# Substitutions in a nanobody directed at a thioredoxin-dependent peroxiredoxin

A tyrosine on a strand of the target, a thioredoxin-dependent peroxiredoxin, marks the site covered by this nanobody. All structures and binding outcomes described here come from computational prediction, and none has been measured.

Target sequence: MANPVELVVGENAPDFEATVTDGNTIGLSEMLSSGDGVILYFYPRDNTSGCTVQACDFRDSFGRFNQSGWKVIGVSTDSAESHQKFTDKNDLPFELIVDEDASLHEAYGTWREKSMYGKTYMGTLRSTFVISPDGTLRWVRYKVSPKGHVEQLMSDLNVV

Starting nanobody: QVQLVESGGRLVQTGGSLRLSCAASGDIDGISFLGWFRQAPGKEREFVAAIQGFNGSPYYADSVAGRFTISRDNAKNTVALQMNSLKPEDTAIYYCAALFETDGGKFKDYWGQGTQVTVSS

Modelled complex:
């Protein structure tokens, strides 16, 4: 396997335009133009227990993130239909990017080799990126565990 | 909870063909892989074939590649295993399985009760 991209704090975040659940397009530069930063988190699969915990933790703190100047955006390779069900089931207030071809994953270095009973497949490495309004990465974490993640992130960003 | 109901296991002769079917129901949103494992007498349960849930990509054990074909009917949440060129070594209980990826690259697995496939000489 080729060595994946690994982003570091201080680099420019890869720019993108991407489709969200309802078919609309959002862009990183456009989101940052408001003066807010962006928390972009990659998760493996809609509706799994770990992914649900993480999404619900972001949901429960969504207002506090926004009040502190942070937009929250989730990313997975699931379809728009899957995202719609996941959003509705959990009352998620933030956008989910439809990255079915994994191109945004690849740009951020989150498309990684995984194993299923000895068979290799490609999948999402759970990761979170905090992008400052100037487009630079303020906080980067590959290989995130869902439990306690949002609490740690809020502490690291001094979100009240 | 997930329920998995297999059907189609029976006695066939070497070189024959057989189609297994599995219907999945319950909390099936977020299935990472839906497929088949088998357990021969005196052996450990082994992977046979699976379809990845979001993109339909199939995966096969080396021992069955080219002989078995897995397919999915999304409307009915069913998965089928077409088994061709059967050999006595394919004799086993075949289990339908739903695999949900968890942290650390592990899976929470749900299993059907199994269906017996016997391939005679």
């Amino acid at each position: 396997m080729a060595n994946p991209v690994e982003l570091v704090v201080g680099e420019n975040a890869p720019d993108f335009e991407a489709t969200v659940t309802d078919g609309n397009t959002i862009g990183l530069s456009e989101m940052l133009s408001s003066g807010d930063g962006v928390i972009l988190y990659f998760y493996p699969r809609d509706n799994t227990s770990g992914c649900t915990v993480q999404a619900c933790d972001f949901r429960d703190s969504f207002g506090r993130f926004n009040q502190s100047g942070w937009k929250v955006i989730g990313v997975s390779t699931d379809s728009a239909e899957s995202h719609q069900k996941f959003t509705d089931k959990n009352d998620l207030p933030f956008e989910l990017i439809v990255d079915e071809d994994a191109s945004l994953h690849e740009a951020y270095g989150t498309w990684r080799e995984k194993s299923m009973y000895g068979k290799t497949y490609m999948g999402t490495l759970r990761s979170t990126f905090v992008i400052s309004p100037d487009g630079t990465l303020r906080w980067v974490r590959y290989k995130v565990s869902p439990k306690g993640h949002v609490e740690q992130l809020m502490s690291d960003l001094n979100v009240v | 909870q997930v329920q998995l109901v297999e059907s189609g296991g029976r006695l066939v002769q070497t070189g024959g063909s057989l189609r297994l079917s599995c219907a999945a129901s319950g909390d099936i949103d977020g299935i990472s892989f839906l497929g088949w494992f088998r357990q021969a007498p005196g052996k450990e349960r082994e992977f046979v074939a699976a379809i990845q849930g979001f993109n339909g990509s199939p995966y096969y054990a080396d021992s069955v590649a080219g002989r078995f074909t897995i397919s999915r009917d999304n409307a009915k949440n069913t998965v089928a295993l077409q088994m061709n060129s059967l050999k006595p070594e394919d004799t086993a209980i075949y289990y339908c399985a739903a695999l949900f990826e968890t942290d650390g690259g592990k899976f929470k697995d749900y299993w059907g009760q199994g269906t017996q496939v016997t391939v005679s000489s």

Numbering is sequential along each chain and follows no antibody scheme. That tyrosine, Tyr121, and target Met116 contact binder Phe33, Tyr59 and Phe107, while salt bridges reach target Lys85, Lys114, Lys119 and Arg126. Each trial alters the binder and is compared with the best design so far.

## Trial 1: Q52Y+G53S

In CDR2, Gln52 only grazes target Tyr121 and Met122, and Gly53 makes no steady contact. Predicted affinity increases greatly, and both substitutions are kept. Tyr52 lies against both target residues and hydrogen-bonds to the Met122 backbone, while Ser53 just reaches target Arg45. Binder Tyr59 gains contact with target Lys119, and binder Phe54 leaves Arg45. The new ring and hydrogen bond plausibly explain the gain, although neither substitution is tested alone.

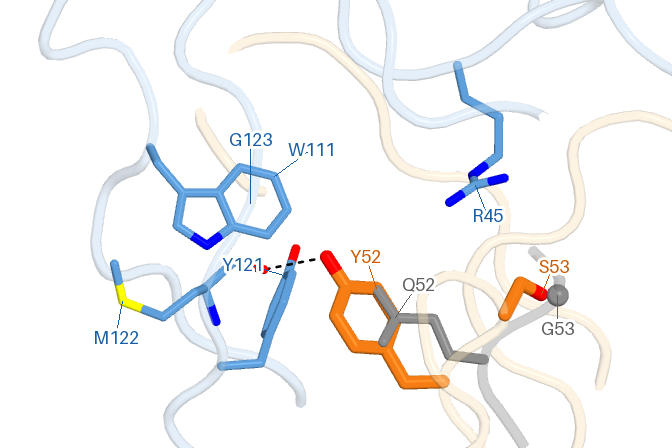
Q52Y+G53S near target Arg45, Tyr121 and Met122, with old side chains gray, new ones orange and target residues blue. Each close-up shows one of several predicted models, with close polar atoms joined by dashes; the discussion ignores those that don't recur across predictions.

## Trial 2: F54H+Y59R

Phe54 rests on target Thr77 and Trp111, and Tyr59, also in CDR2, covers target Met116, Lys119 and Tyr121. The variant ranks far worse. His54 retains only Thr77, and Arg59 merely brushes target Thr120. Lost aromatic packing is a likely cause, and arginine may also be unwelcome near Lys119.

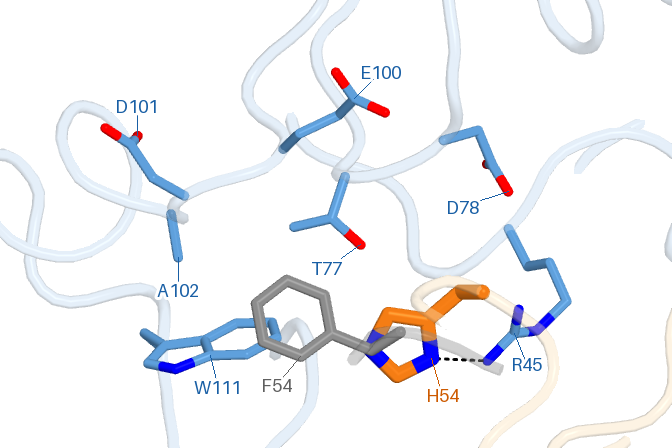
F54H beside target Thr77 and Trp111.

## Trial 3: S53V+F54I

Ser53 lightly touches target Arg45, and Phe54 contacts Thr77 and Trp111. The ranking is essentially unchanged, and the pair is not adopted. Val53 remains marginal, while Ile54 trades Trp111 for Arg45. Binder Ile31 gains a backbone hydrogen bond to Arg45, but Tyr52 loses its bond to target Met122, so gains and losses may cancel.

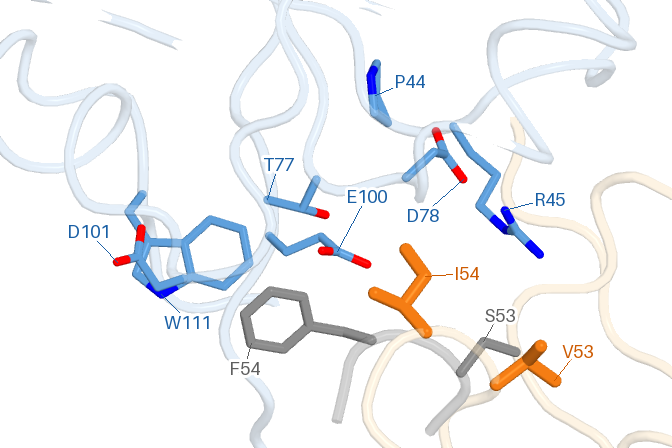
S53V+F54I near target Arg45, Thr77 and Trp111.

## Trial 4: F54L+E101D

Phe54 meets target Thr77 and Trp111. In CDR3, Glu101 lies along target Lys114, forms a salt bridge with it and hydrogen-bonds to Tyr121. This variant is predicted to bind more weakly. Leu54 only skims target Arg45, Thr77 and Asp78, and the shorter Asp101 keeps the polar interactions without the packing. Looser contact at either position could be responsible.

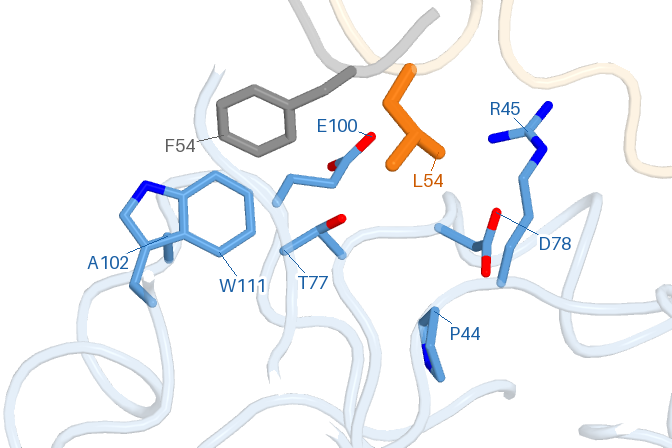
F54L near target Arg45, Thr77, Asp78 and Trp111.

## Trial 5: S32T+F54Y

Ser32 in CDR1 grazes target Arg45, and Phe54 sits against Thr77 and Trp111. The pair is predicted to improve binding and joins Q52Y+G53S in the best design so far. Thr32 is as peripheral as the serine was. Tyr54 preserves the ring contacts, adds target Glu100 and hydrogen-bonds to its backbone. The added hydroxyl is the likelier contributor, though it is not isolated.

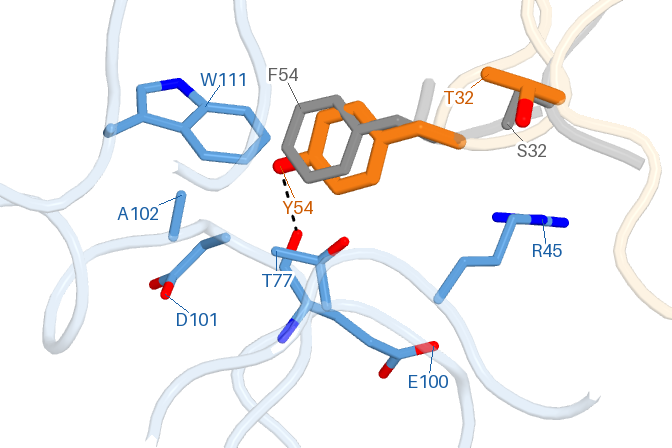
S32T+F54Y with target Arg45, Thr77, Glu100 and Trp111.

## Trial 6: F33L+Y52H

Phe33 in CDR1 contacts target Met116 and Tyr121, while Tyr52 meets Tyr121 and bonds to the Met122 backbone. A large predicted loss follows. The complex cannot be modelled reliably, so new contacts are unknown. Shrinking both side chains may leave Tyr121 poorly covered.

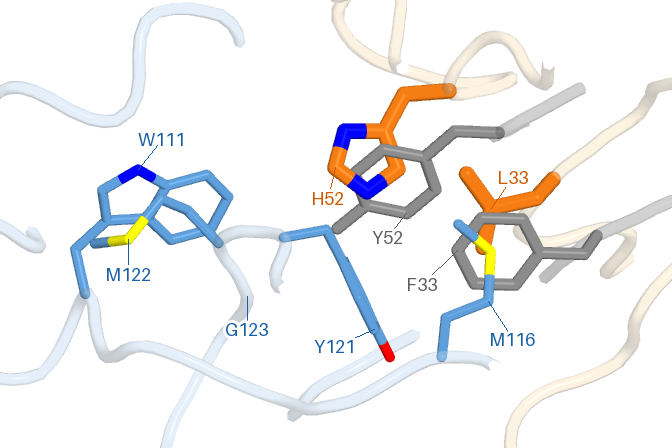
F33L+Y52H around target Met116, Tyr121 and Met122.

## Trial 7: Y52N+S53T

Tyr52 engages target Tyr121 and the Met122 backbone, and Ser53 brushes Arg45. Predicted affinity decreases sharply. Asn52 hardly reaches Tyr121, and Thr53 stays marginal. Binder Tyr54 abandons target Glu100 and Trp111 to contact and hydrogen-bond with Arg45, suggesting that Tyr52 also helps position its CDR2 neighbour.

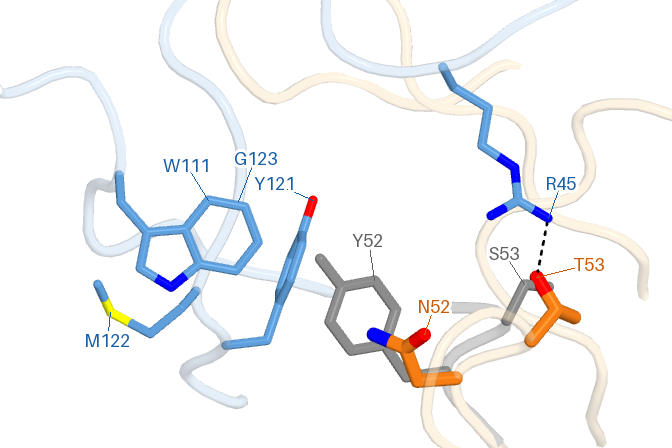
Y52N+S53T near target Arg45, Trp111, Tyr121 and Met122.

## Trial 8: Y52F+L99E

Tyr52 contacts target Tyr121 and bonds to Met122, and Leu99 in CDR3 nestles against target Met116 and Tyr117. The design ranks far worse, with no dependable binding geometry. Phenylalanine lacks the tyrosine hydroxyl, and glutamate brings charge to a largely nonpolar patch. Either could be costly.

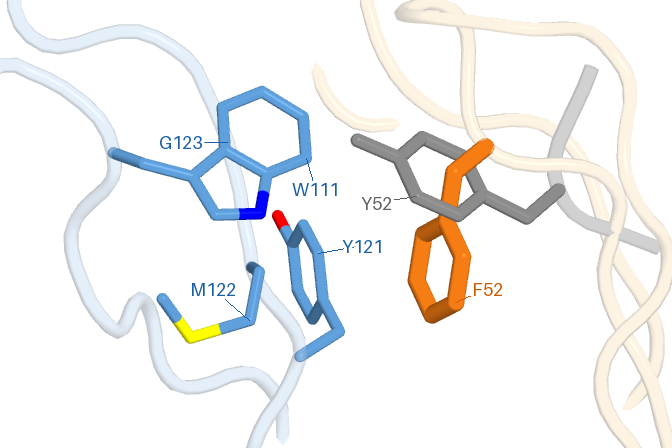
Y52F beside target Trp111, Tyr121 and Met122.

## Trial 9: G30E+Y54T

Gly30 in CDR1 skims the target loop from Arg45 to Thr48. Tyr54 contacts target Thr77, Glu100 and Trp111 and bonds to the Glu100 backbone. Binding is predicted to be much weaker. Glu30 contacts target Thr48 and Ser49 and hydrogen-bonds to Ser49 and, through the backbone, Arg45. Binder Asp29 exchanges target Asn47 for a backbone bond to Arg45. Thr54, however, only grazes Arg45 and Thr77, and the new polar contacts apparently cannot replace the tyrosine.

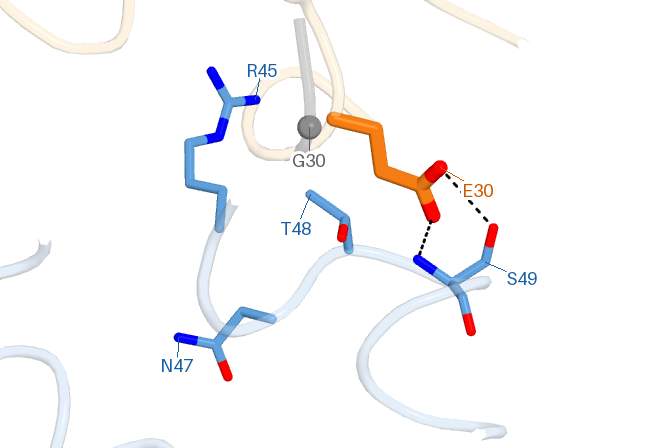
G30E near target Arg45, Thr48 and Ser49, with the old binder superposed on the new pose.

## Trial 10: F33V+D109W

Phe33 lies against target Met116 and Tyr121, and Asp109 in CDR3 hydrogen-bonds to target Tyr117. These substitutions are predicted to impair binding severely, and the pose is too uncertain to interpret. Valine may leave a gap, while tryptophan removes a hydrogen-bond acceptor and adds bulk.

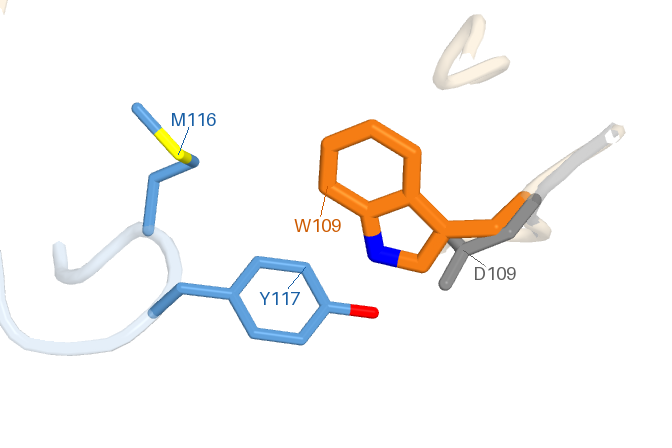
D109W beside target Met116 and Tyr117, with the variant superposed on the earlier design's pose.

## Trial 11: I31H+D109T

Ile31 in CDR1 makes a backbone hydrogen bond to target Arg45, and Asp109 bonds to Tyr117. The result is a predicted loss. His31 contacts target Arg45 and Asp78 and hydrogen-bonds to Thr77 and Asp78. Thr109 scarcely meets Tyr117, and binder framework Phe47 loses target Lys119. Weakening on this side may outweigh the histidine's additions.

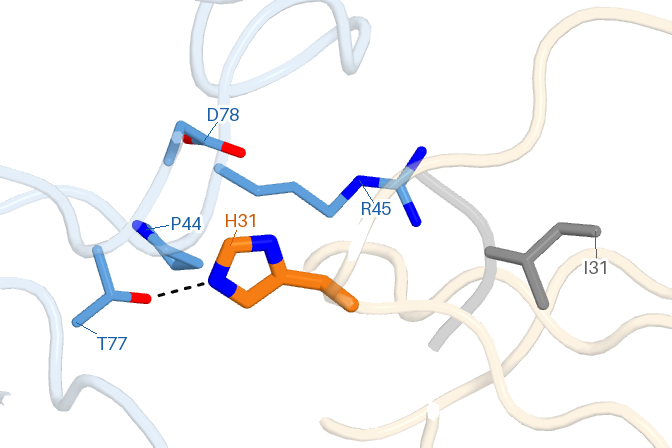
I31H near target Arg45, Thr77 and Asp78, with the old binder superposed on the new pose.

## Trial 12: F33S+Y59R

Phe33 and Tyr59 both contact target Met116 and Tyr121, with Tyr59 also reaching Lys119. Predicted affinity decreases steeply, and no trustworthy pose emerges. Replacing both rings with polar groups probably strips away much of the hydrophobic interface.

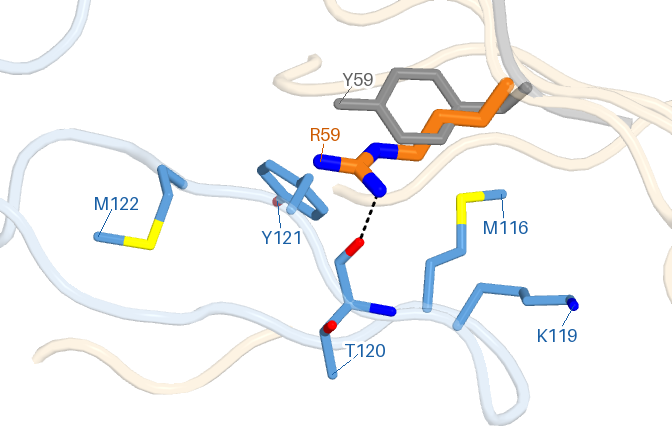
Y59R near target Met116, Lys119 and Tyr121.

## Trial 13: D103W+F107V

In CDR3, Asp103 forms a salt bridge with target Arg126 and touches Pro146, while Phe107 leans on Met116 and Tyr121. The variant ranks worse. Trp103 retains only Pro146, Val107 makes no stable contact, and binder Asp29 loses its salt bridge to target Lys85. Lost charge pairing and lost packing may both contribute.

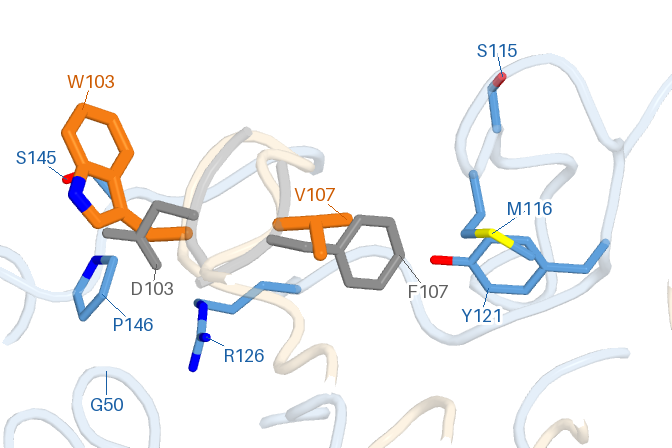
D103W+F107V with target Met116, Tyr121, Arg126 and Pro146.

## Trial 14: A50G+Y52F

Ala50 in CDR2 just touches target Met116, and Tyr52 contacts Tyr121 and bonds to the Met122 backbone. The predicted loss is large, and the binder's placement is uncertain. The shared Y52F makes the missing hydroxyl a suspect here as in trial 8, although glycine could also loosen CDR2.

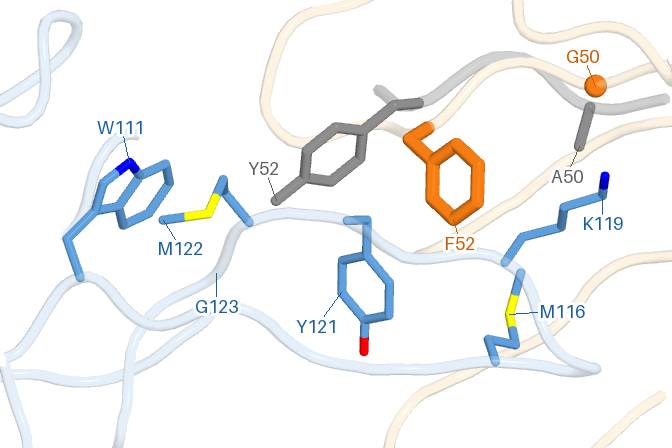
A50G+Y52F near target Met116, Tyr121 and Met122.

## Trial 15: G30S+Y54F

Gly30 grazes target Arg45 to Thr48, and Tyr54 contacts Thr77, Glu100 and Trp111, bonding to the Glu100 backbone. The pair is predicted to bind more weakly. Ser30 hydrogen-bonds to the target Asp46 backbone, while binder Asp29 loses Asn47. Phe54 contacts target Thr77, Asp101, Ala102 and Trp111 but lacks the Glu100 bond. Together with trial 5, this suggests that the hydroxyl helps.

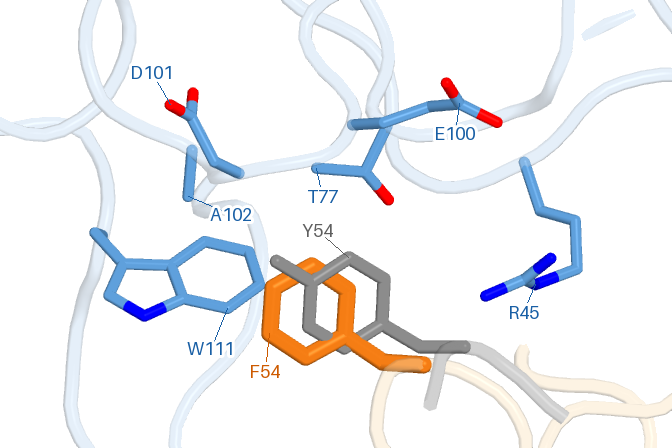
Y54F beside target Thr77, Glu100, Asp101, Ala102 and Trp111.

## Trial 16: Y59H+E101L

Tyr59 covers target Met116, Lys119 and Tyr121, and Glu101 pairs with Lys114 and hydrogen-bonds to Tyr121. The design ranks far worse and yields no reliable complex. Histidine offers less nonpolar surface, and leucine can make neither of the glutamate's polar interactions, so both changes are plausible causes.

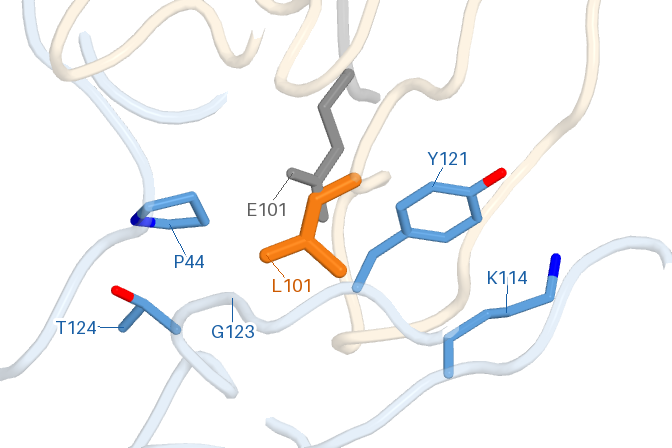
E101L near target Lys114 and Tyr121.

## Overall best design

The best design comes from trial 5 and carries S32T+Q52Y+G53S+F54Y. It is predicted to bind far more tightly than the starting nanobody, and its interface is modelled with confidence.

Final nanobody: QVQLVESGGRLVQTGGSLRLSCAASGDIDGITFLGWFRQAPGKEREFVAAIYSYNGSPYYADSVAGRFTISRDNAKNTVALQMNSLKPEDTAIYYCAALFETDGGKFKDYWGQGTQVTVSS

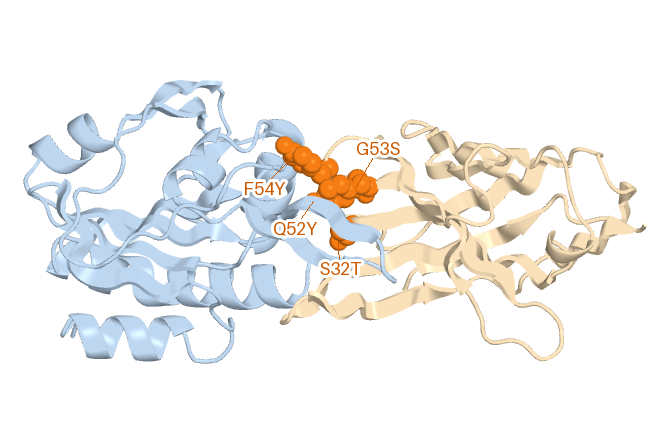
The final complex, with the target pale blue, the binder pale orange and side chains differing from the start as orange spheres.

## What the predictions favor against this target

Because substitutions come in pairs, individual preferences are inferences. The predictions favor large nonpolar side chains around target Met116, Tyr117 and Tyr121, supplied by binder Phe33, Tyr59, Leu99 and Phe107, with untested framework residues Phe37 and Phe47 alongside. They also favor tyrosines at binder positions 52 and 54, which combine ring packing with hydrogen bonds to the target backbone at Met122 and Glu100. Position 54 appears more tolerant, since isoleucine paired with Val53 roughly matches phenylalanine.

Around this core, acidic binder residues suit the target's basic ones: Asp29 for Lys85, Asp62 for Lys119, Glu101 for Lys114 and Asp103 for Arg126, although Asp29 and Asp62 are never varied. Binder Asp109 provides a hydrogen bond to target Tyr117.

The predictions argue against shrinking the core rings, placing charge at binder position 59 or 99, and removing the tyrosine hydroxyls or CDR3 carboxylates. Extra hydrogen bonds from binder positions 30 and 31 do not make up for the losses that accompany them.